Designing a minibinder against a bacterial DUF1844 protein

The target is a bacterial protein containing a DUF1844 domain. Its binding site is a largely helical surface, with hydrophobic side chains set among charged ones and a lysine-bearing loop alongside.

Target sequence: MAKEGKEHFISILLALHTAAMQHMGKIKNPLTGNIQKNLQAAKETIDTLEAIRVRCEGNLDTEEDKFINNLLTELRLNFVQEKEEEEKTEEKVDKPEKEIKEEEPKKESEVKGEKKEEKKNKKRNTKKDNG

Starting binder, 78 residues: QSFEEVRRMIEEAIRNGSKSQRRQLRTMLSVLNLLEQIEDLVESVEFYIDEYRGGEYRFRFTLKNTGFVREFFARDDQ

The two are predicted to dock like this:
């Protein structure tokens, strides 16, 4: 009776929940074993879950509806908390912008297998116009 | 392992774990709470401590009929 698609639907919601929690530093990255926070990615993931909820509105059974709303409620509370912590820390550190836009390290895809020279000391850097 | 048994074990681990482990353990408990709402779709939940790796806690769940599996760990990295 309709149980078949439900499990796959729930698995998508859980995958997004897990990804958002990882982006908020609540789950360690399984490949590195470390916490890697990226609140912009967390926000995007939460917004994706919300978009799914809206698009499915009226088509979810009671269990599904309650579940996705509980996921979103939990994620939003965690996101606000992490965002406030980030903003407090940035306000105390007066480093206006030691970072250039992140558009310079672009060709990270085929740097002829030569990783070693530090990640980017290549600042600019290397006008080797033949690369 | 039943949900109630896993919950009790995670709660005990939260009381006994290091500060760095507790954040991960609370996340595991949160996930367990969510899974309980859809318990009829959950195939298994499992929680244990790997004492041979310095007391690392592990939580895993699977969903019925999908092959969906997630595993979490809480390692003392202080």
């Amino acid at each position: 009776m309709a149980k078949e698609g439900k499990e796959h639907f729930i698995s998508i919601l859980l995958a997004l929940h897990t990804a958002a929690m990882q982006h908020m530093g609540k789950i360690k990255n399984p490949l590195t074993g470390n916490i890697q926070k990226n609140l912009q990615a967390a926000k995007e993931t939460i917004d994706t879950l919300e978009a799914i909820r809206v698009r499915c509105e009226g088509n979810l059974d009671t269990e599904e509806d309650k579940f996705i709303n509980n996921l979103l409620t939990e994620l939003r509370l965690n996101f606000v908390q992490e965002k406030e912590e980030e903003e407090k820390t940035e306000e105390k550190v007066d480093k206006p912008e030691k970072e250039i836009k992140e558009e310079e390290p672009k060709k990270e895809s085929e740097v002829k297998g030569e990783k070693k020279e530090e990640k980017k000391n290549k600042k600019r850097n290397t006008k080797k116009d033949n690369g | 392992q039943s949900f109630e048994e896993v919950r009790r074990m995670i709660e005990e681990a939260i009381r006994n774990g290091s500060k760095s482990q507790r954040r991960q353990l609370r996340t595991m408990l949160s996930v367990l709470n969510l899974l309980e709402q859809i318990e009829d779709l959950v195939e298994s939940v499992e929680f244990y401590i790997d004492e041979y790796r310095g007391g690392e806690y592990r939580f895993r769940f699977t969903l019925k009929n999908t092959g969906f599996v997630r595993e979490f760990f809480a390692r003392d990295d202080q």

All structures and binding outcomes here come from computation, and none has been measured. The binder presents its second helix to target residues including Phe67 and Leu71, and its strands to target Leu14, Ala15 and Ile27. Each round changes binder residues in the template, meaning the best design so far, and is judged against it.

In round 1, Asn65→Arg + Phe68→Met + Phe73→Tyr yields a binder predicted to grip the target far less firmly than the template. Arg65 still hydrogen-bonds to target Glu7, but Met68 keeps only Ser11 of the target patch that the ring covered, giving up Leu14 and Ala15. Tyr73 loses target Pro30. Reduced hydrophobic contact is a plausible cause.

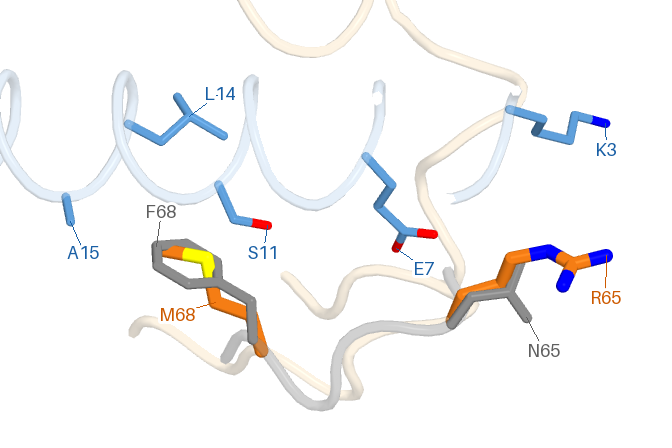
Phe68→Met and Asn65→Arg near target Glu7, Ser11, Leu14 and Ala15, with old side chains gray, new ones orange and target residues blue. In every panel, a dashed line is a polar contact in that particular model; the text counts only contacts that most of the models share.

After Phe68→Lys + Arg70→Val + Phe72→Met in round 2, the binder is expected to hold on much more loosely. It has no reliable modelled placement, so we can reason only from the old contacts. The ring against target Ile27 is gone, and a charge replaces the ring over target Leu14 and Ala15, where burying it would be costly.

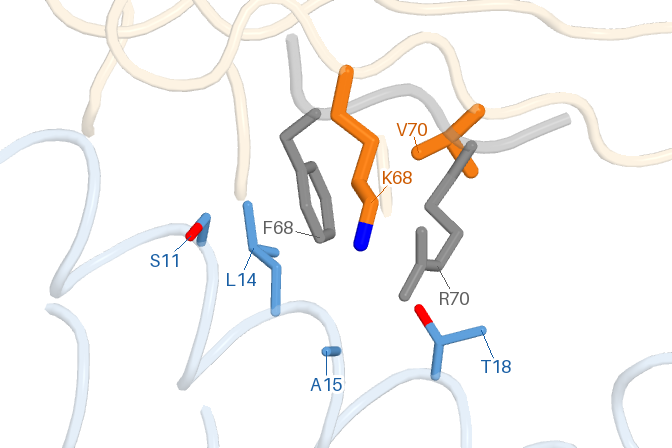
Phe68→Lys and Arg70→Val, laid onto the template's pose, near target Ser11, Leu14, Ala15 and Thr18.

Round 3, Leu34→Phe + Leu35→Ala + Leu41→Gln, is predicted to be strongly affinity-reducing. Again the binder's position is uncertain. In the template, Leu34 fits against target His17, Phe67 and Leu71, Leu35 grazes target Leu14, and Leu41 meets target Ile10. Making these leucines respectively bulkier, smaller and polar may spoil the helix's hydrophobic face.

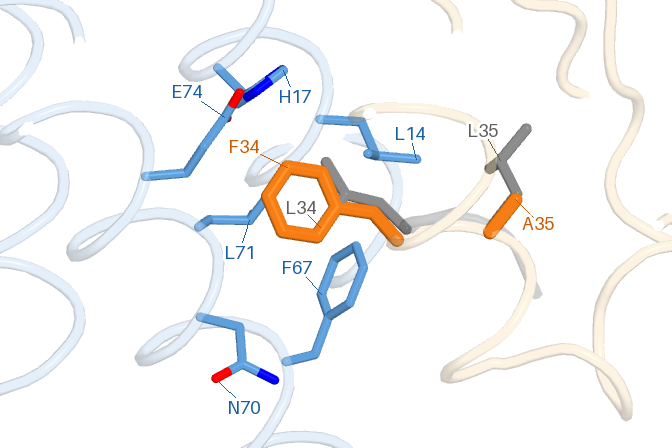
Leu34→Phe and Leu35→Ala near target Leu14, His17, Phe67 and Leu71.

Carrying Arg23→Tyr + Leu35→Lys + Asn65→Arg, the round 4 design is probably a far weaker binder. No dependable arrangement emerges. Tyrosine cannot reproduce Arg23's salt bridge with target Glu82, and Lys35 would bring charge near target Leu14, but neither can be singled out.

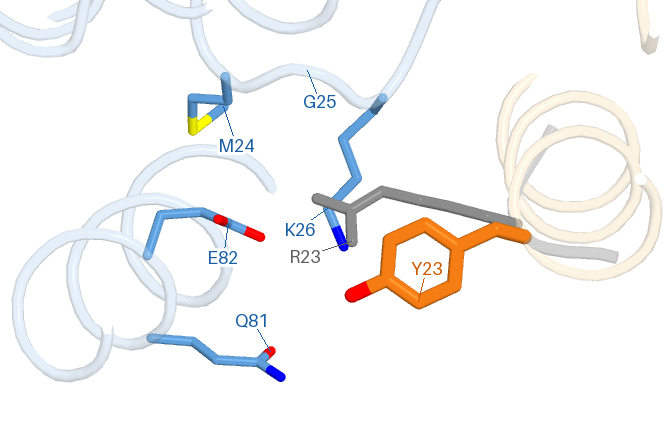
Arg23→Tyr, laid onto the template's pose, near target Lys26, Gln81 and Glu82.

In round 5, Leu41→Ile + Lys64→His + Asn65→Leu gives a much weaker predicted grip. The new contacts cannot be trusted, but all three positions lie near target Glu7 in the template. Leucine lacks the amide with which asparagine can hydrogen-bond there, and isoleucine branches closer to the backbone, which may alter the fit against target Ile10.

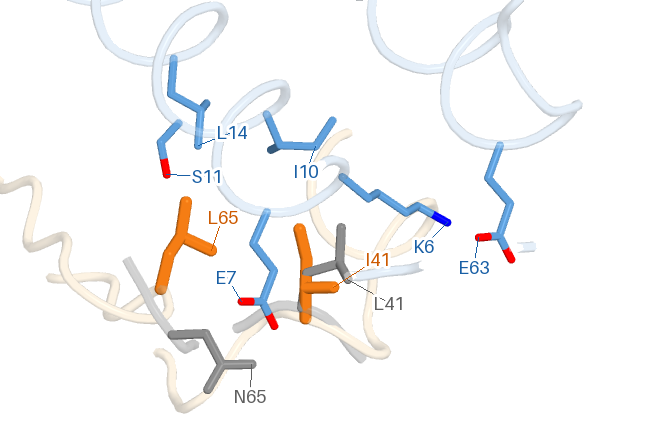
Leu41→Ile and Asn65→Leu near target Lys6, Glu7 and Ile10.

After Glu51→Pro + Leu63→Ala + Arg70→Ala in round 6, the binder is predicted to hold on more tightly. Ala63 gives up most of leucine's contact with target Ile10, Ser11 and Leu14, while Ala70 settles against target Thr18. Pro51 stays off the interface. The binder shifts: Thr27 gains target Met21 and a hydrogen bond to target Asn78, and Ser30 reaches target Glu74. Smaller side chains may let the whole surface seat better, though no change is tested alone. This design becomes the template.

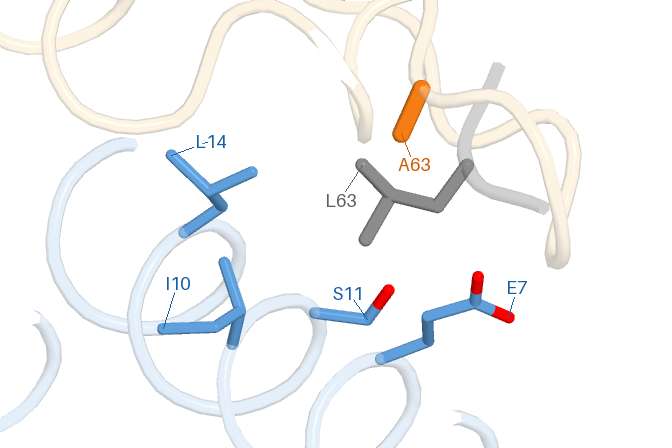
Leu63→Ala near target Ile10, Ser11 and Leu14.

Round 7, Phe61→Trp + Phe68→Leu + Glu71→Pro, comes out as affinity-reducing in the prediction. Trp61 touches target Leu14 just as phenylalanine does. Leu68 loses target Ala15, and Ala70 leaves target Thr18. Pro71 gains target Ile27 and a backbone hydrogen bond with target Lys28, apparently too little to compensate.

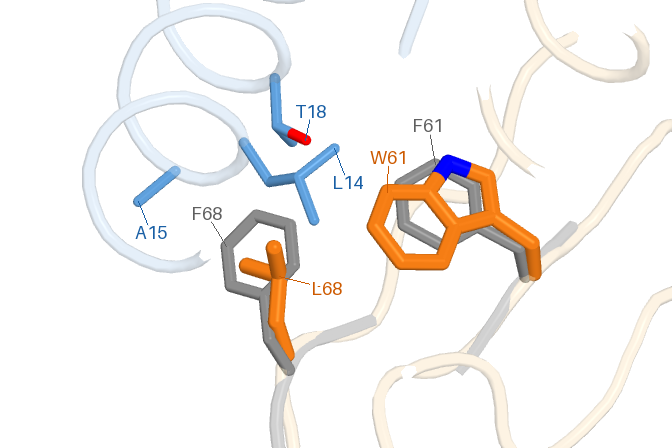
Phe68→Leu and Phe61→Trp near target Leu14, Ala15 and Thr18, with the old binder laid onto the new pose.

Carrying Val31→Thr + Asn65→Lys + Val69→Thr, the round 8 design is probably a stronger binder. Threonine, similar in shape to valine, keeps the contact with target His17 and adds a hydrogen bond to target Glu74. Lys65 trades its hydrogen bond to target Glu7 for contact along Glu7 and His8, and neighbouring Thr66 also reaches target His8. Thr69 makes no lasting contact. All three changes enter the template.

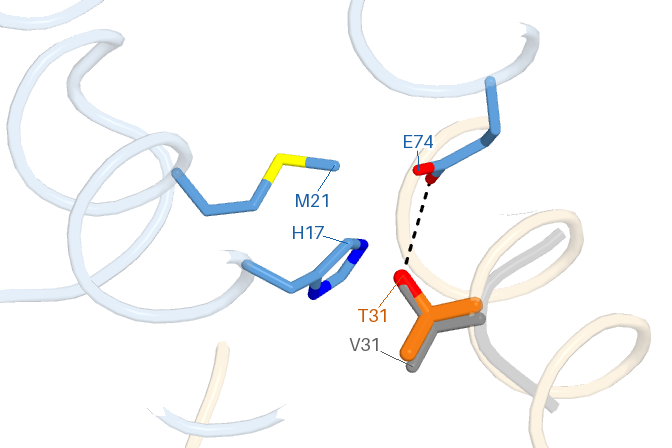
Val31→Thr near target His17, Met21 and Glu74.

In round 9, Arg23→Tyr + Glu56→Tyr + Lys65→Asn yields a binder predicted to grip far less firmly. Tyr23 hydrogen-bonds to target Lys26 and Glu82, but the salt bridge to Glu82 disappears, as does the one from Glu56 to target Lys28. Asn65 loses target His8, and Phe73 loses its backbone hydrogen bond with target Lys26. Neutral hydrogen bonds may be poor substitutes for these charge pairs.

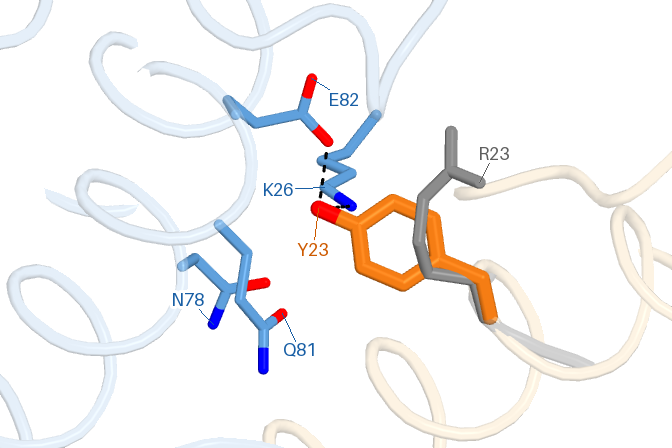
Arg23→Tyr near target Lys26 and Glu82, with the old binder laid onto the new pose.

After Lys65→Arg + Phe68→Met + Phe73→Ala in round 10, the modelled hold is much looser. Arg65 adds a hydrogen bond to target His8, and this time Met68 retains the ring's partners. The conspicuous loss is at 73, where phenylalanine lies across target Lys26, Ile27, Lys28 and Ile35 and alanine merely brushes Lys26. Losing the grip on that loop probably contributes.

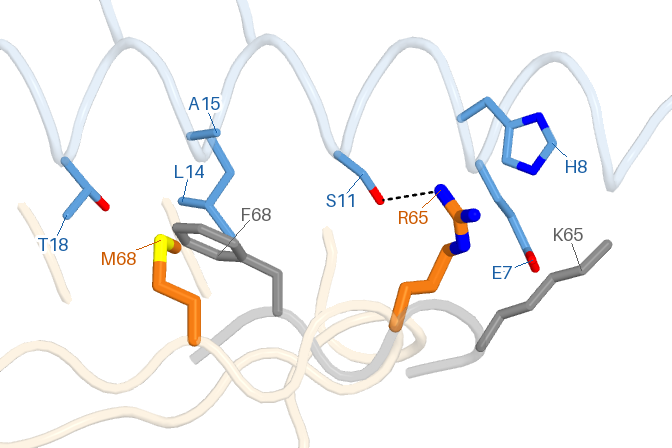
Phe68→Met and Lys65→Arg near target Glu7, His8, Leu14, Ala15 and Thr18.

For round 11, Ser2→Thr + Tyr48→Ser + Lys65→Asn, the computed verdict is affinity-reducing. Positions 2 and 48 have no persistent target contact. Asn65 hardly reaches target Glu7, and Thr66 loses target His8 and its hydrogen bond to target Ser11. This suggests that lysine helps seat the loop, although the other changes could act through the binder's fold.

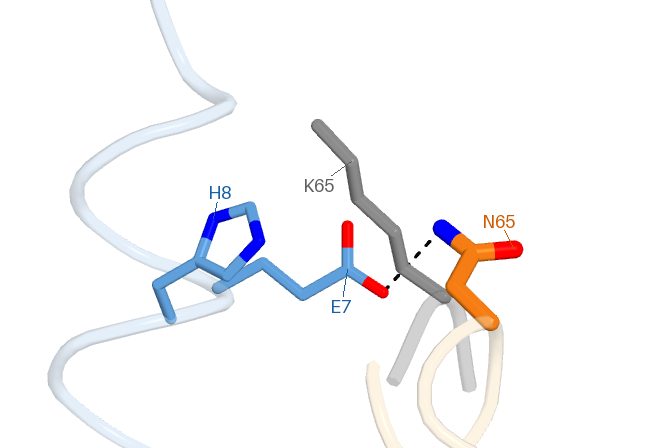
Lys65→Asn near target Glu7 and His8.

Carrying only Leu35→Gly, the round 12 design is probably a far weaker binder. Leu35 makes just glancing contact with target Leu14, so direct contact hardly explains the size of the loss. Glycine destabilizes helices and leaves a gap, and nearby Ile38 rearranges while Thr66 loses its hydrogen bond to target Ser11. Leucine may support the binding surface from behind, which also fits the alanine and lysine variants.

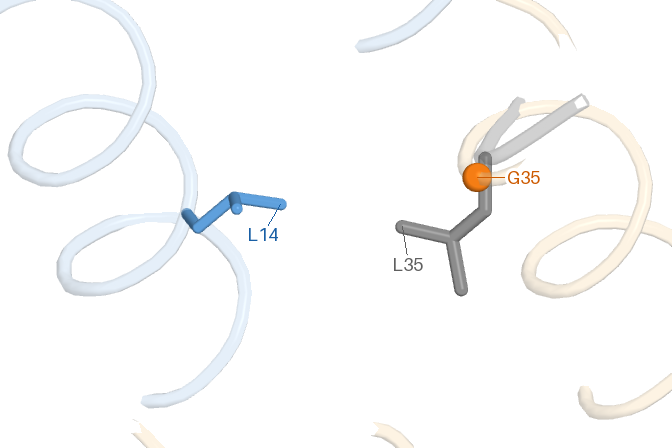
Leu35→Gly near target Leu14.

In round 13, Ser30→Gly + Arg58→Glu + Phe73→Met gives a far less firm predicted grip. Glu58 turns a repulsion with target Lys28 into a salt bridge, but Glu56 loses its own bridge to that lysine. Gly30 gives up a hydrogen bond to target Glu74 and may loosen the helix. Met73 keeps the backbone hydrogen bond but no longer covers target Lys26 and Ile27.

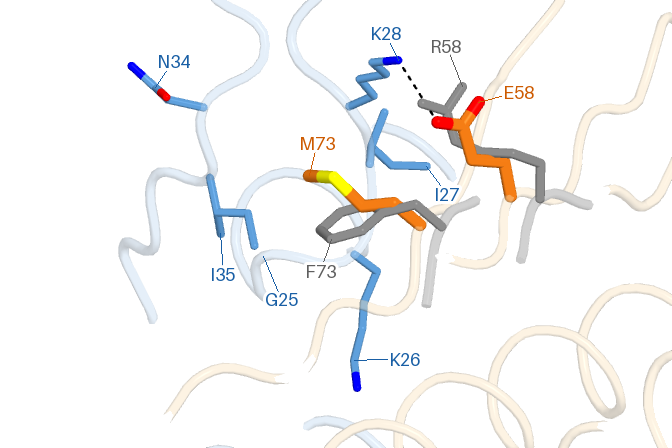
Phe73→Met and Arg58→Glu near target Lys26, Ile27, Lys28 and Ile35.

After Leu34→Met + Leu41→Phe + Gln78→Glu in round 14, the binder is expected to hold on much more loosely. Met34 and Phe41 keep their old partners and add target His17 and Lys6 respectively, while Glu78 stays clear. Elsewhere, Thr27 loses packing against target Lys26, and Gln37 against target Asn70. The contacts give no clear explanation, though the larger side chains may disturb the fit.

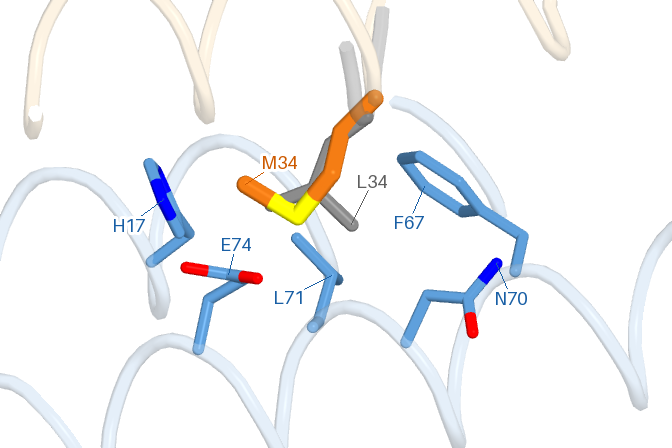
Leu34→Met near target His17, Asn70, Leu71 and Glu74.

Round 15, Ile38→Asp alone, is predicted to be strongly affinity-reducing. Isoleucine rests against target Glu63 and Phe67. Aspartate gives up that packing and puts a negative charge beside Glu63, so lost hydrophobic contact and repulsion probably act together. A new salt bridge from Lys65 to target Glu7 does not rescue it.

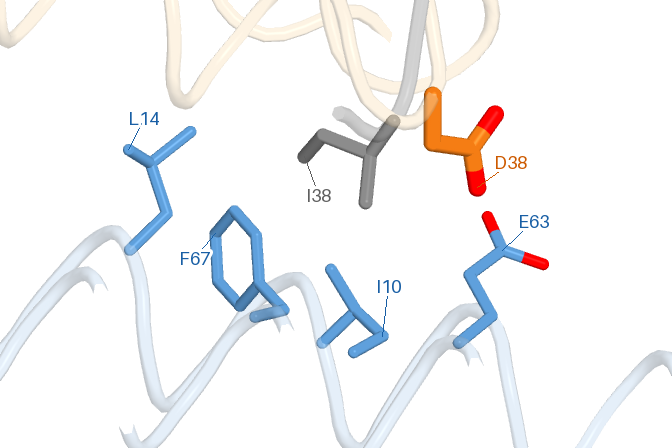
Ile38→Asp near target Ile10, Leu14, Glu63 and Phe67.

Carrying Arg23→Lys + Thr27→Ser + Arg58→Leu, the round 16 design is probably a much weaker binder. Lys23 forms salt bridges with target Glu82 and Glu85, and Leu58 removes a repulsion with target Lys28, both seemingly harmless. Ser27, however, loses target Met21 and the hydrogen bonds to target Lys26 and Asn78. Threonine's methyl group may both fill space and orient its hydroxyl.

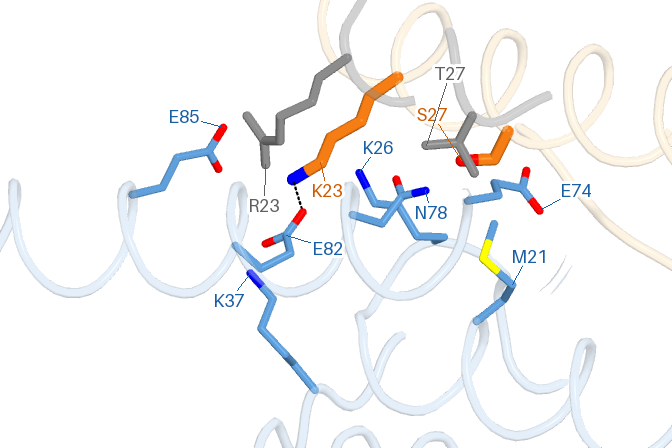
Arg23→Lys and Thr27→Ser near target Met21, Lys26, Asn78, Glu82 and Glu85.

In round 17, Gln24→Asn yields a binder predicted to grip more firmly. Glutamine only skims target Gly25 and Lys26, whereas asparagine, one methylene shorter, lies against Lys26 and hydrogen-bonds to it. Arg23 gains a salt bridge with target Glu85, and Phe73 reaches target Gly25. The shorter amide seems better matched to the gap, and it joins the template.

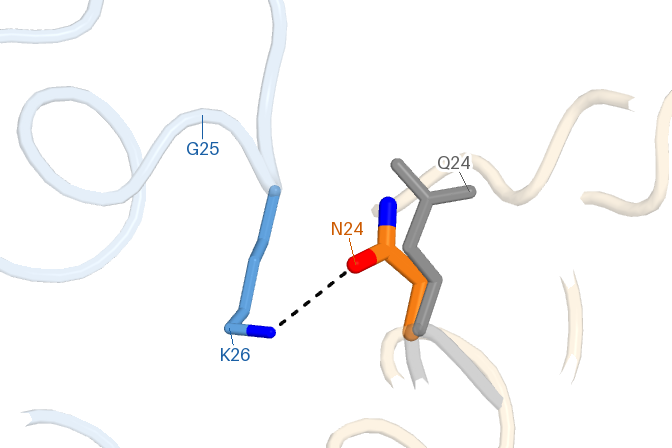
Gln24→Asn near target Gly25 and Lys26, with the old binder laid onto the new pose.

After Thr27→Tyr + Glu56→Met + Asp77→Glu in round 18, the predicted hold is far looser. Tyr27 still touches target Met21, Lys26 and Asn78, but exchanges its hydrogen bonds to Lys26 and Asn78 for one to target Glu82, and the binder shifts. Met56 cannot form the salt bridge with target Lys28, and Glu77 makes no lasting contact. The ring may be too large for threonine's niche.

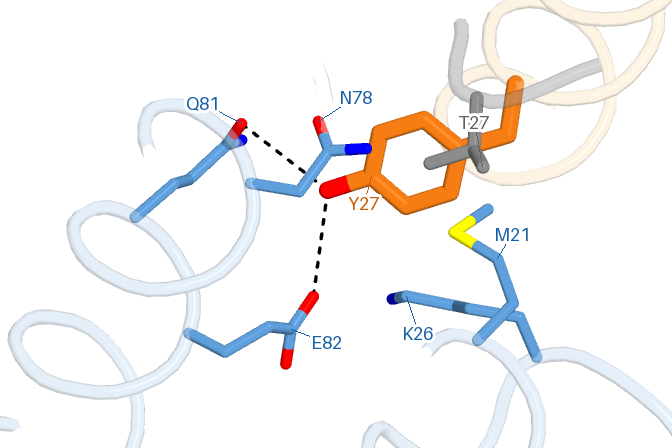
Thr27→Tyr near target Met21, Lys26, Asn78 and Glu82.

The best design is therefore that of round 17, carrying Gln24→Asn + Val31→Thr + Glu51→Pro + Leu63→Ala + Asn65→Lys + Val69→Thr + Arg70→Ala. Its interface is modelled with confidence, and it is predicted to bind far better than the start.

Final sequence: QSFEEVRRMIEEAIRNGSKSQRRNLRTMLSTLNLLEQIEDLVESVEFYIDPYRGGEYRFRFTAKKTGFTAEFFARDDQ

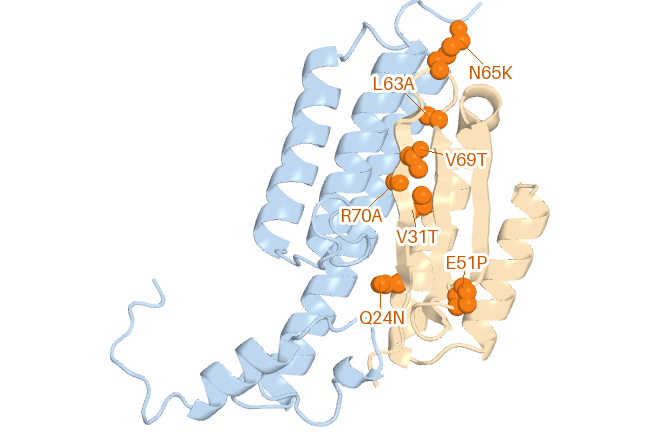
The final complex, with the target pale blue, the binder pale orange and side chains that differ from the start as orange spheres.

What does this target want? Along the binder's second helix, the predictions favor medium-sized aliphatic side chains: Leu34 against target Leu71, Ile38 against target Phe67, Leu41 against target Ile10, and Leu35 in support. On the strands they favor phenylalanines, with Phe61 and Phe68 over target Leu14, and Phe72 and Phe73 on the target loop around Lys26 and Ile27. Small alanines at 63 and 70 accompany the improved seating.

Polar positions appear to need the proper length and charge. The predictions favor Asn24 at target Lys26, Thr27 between target Met21, Lys26 and Asn78, and Ser30 and Thr31 near target Glu74 and His17, although Thr31's hydrogen bond does not persist in the final model. They also favor Arg23 facing target Glu82 and Glu85, Glu56 facing target Lys28, and Lys65 beside target Glu7, with Thr66 bonding to target Ser11.

The clearest things to avoid, by these predictions, are glycine at 35 and aspartate at 38. Replacing the interface phenylalanines, resizing Thr27, enlarging Leu34 or Leu41, and removing the charge at 23 or 56 also look unfavorable, with less certainty because those changes always come in combination.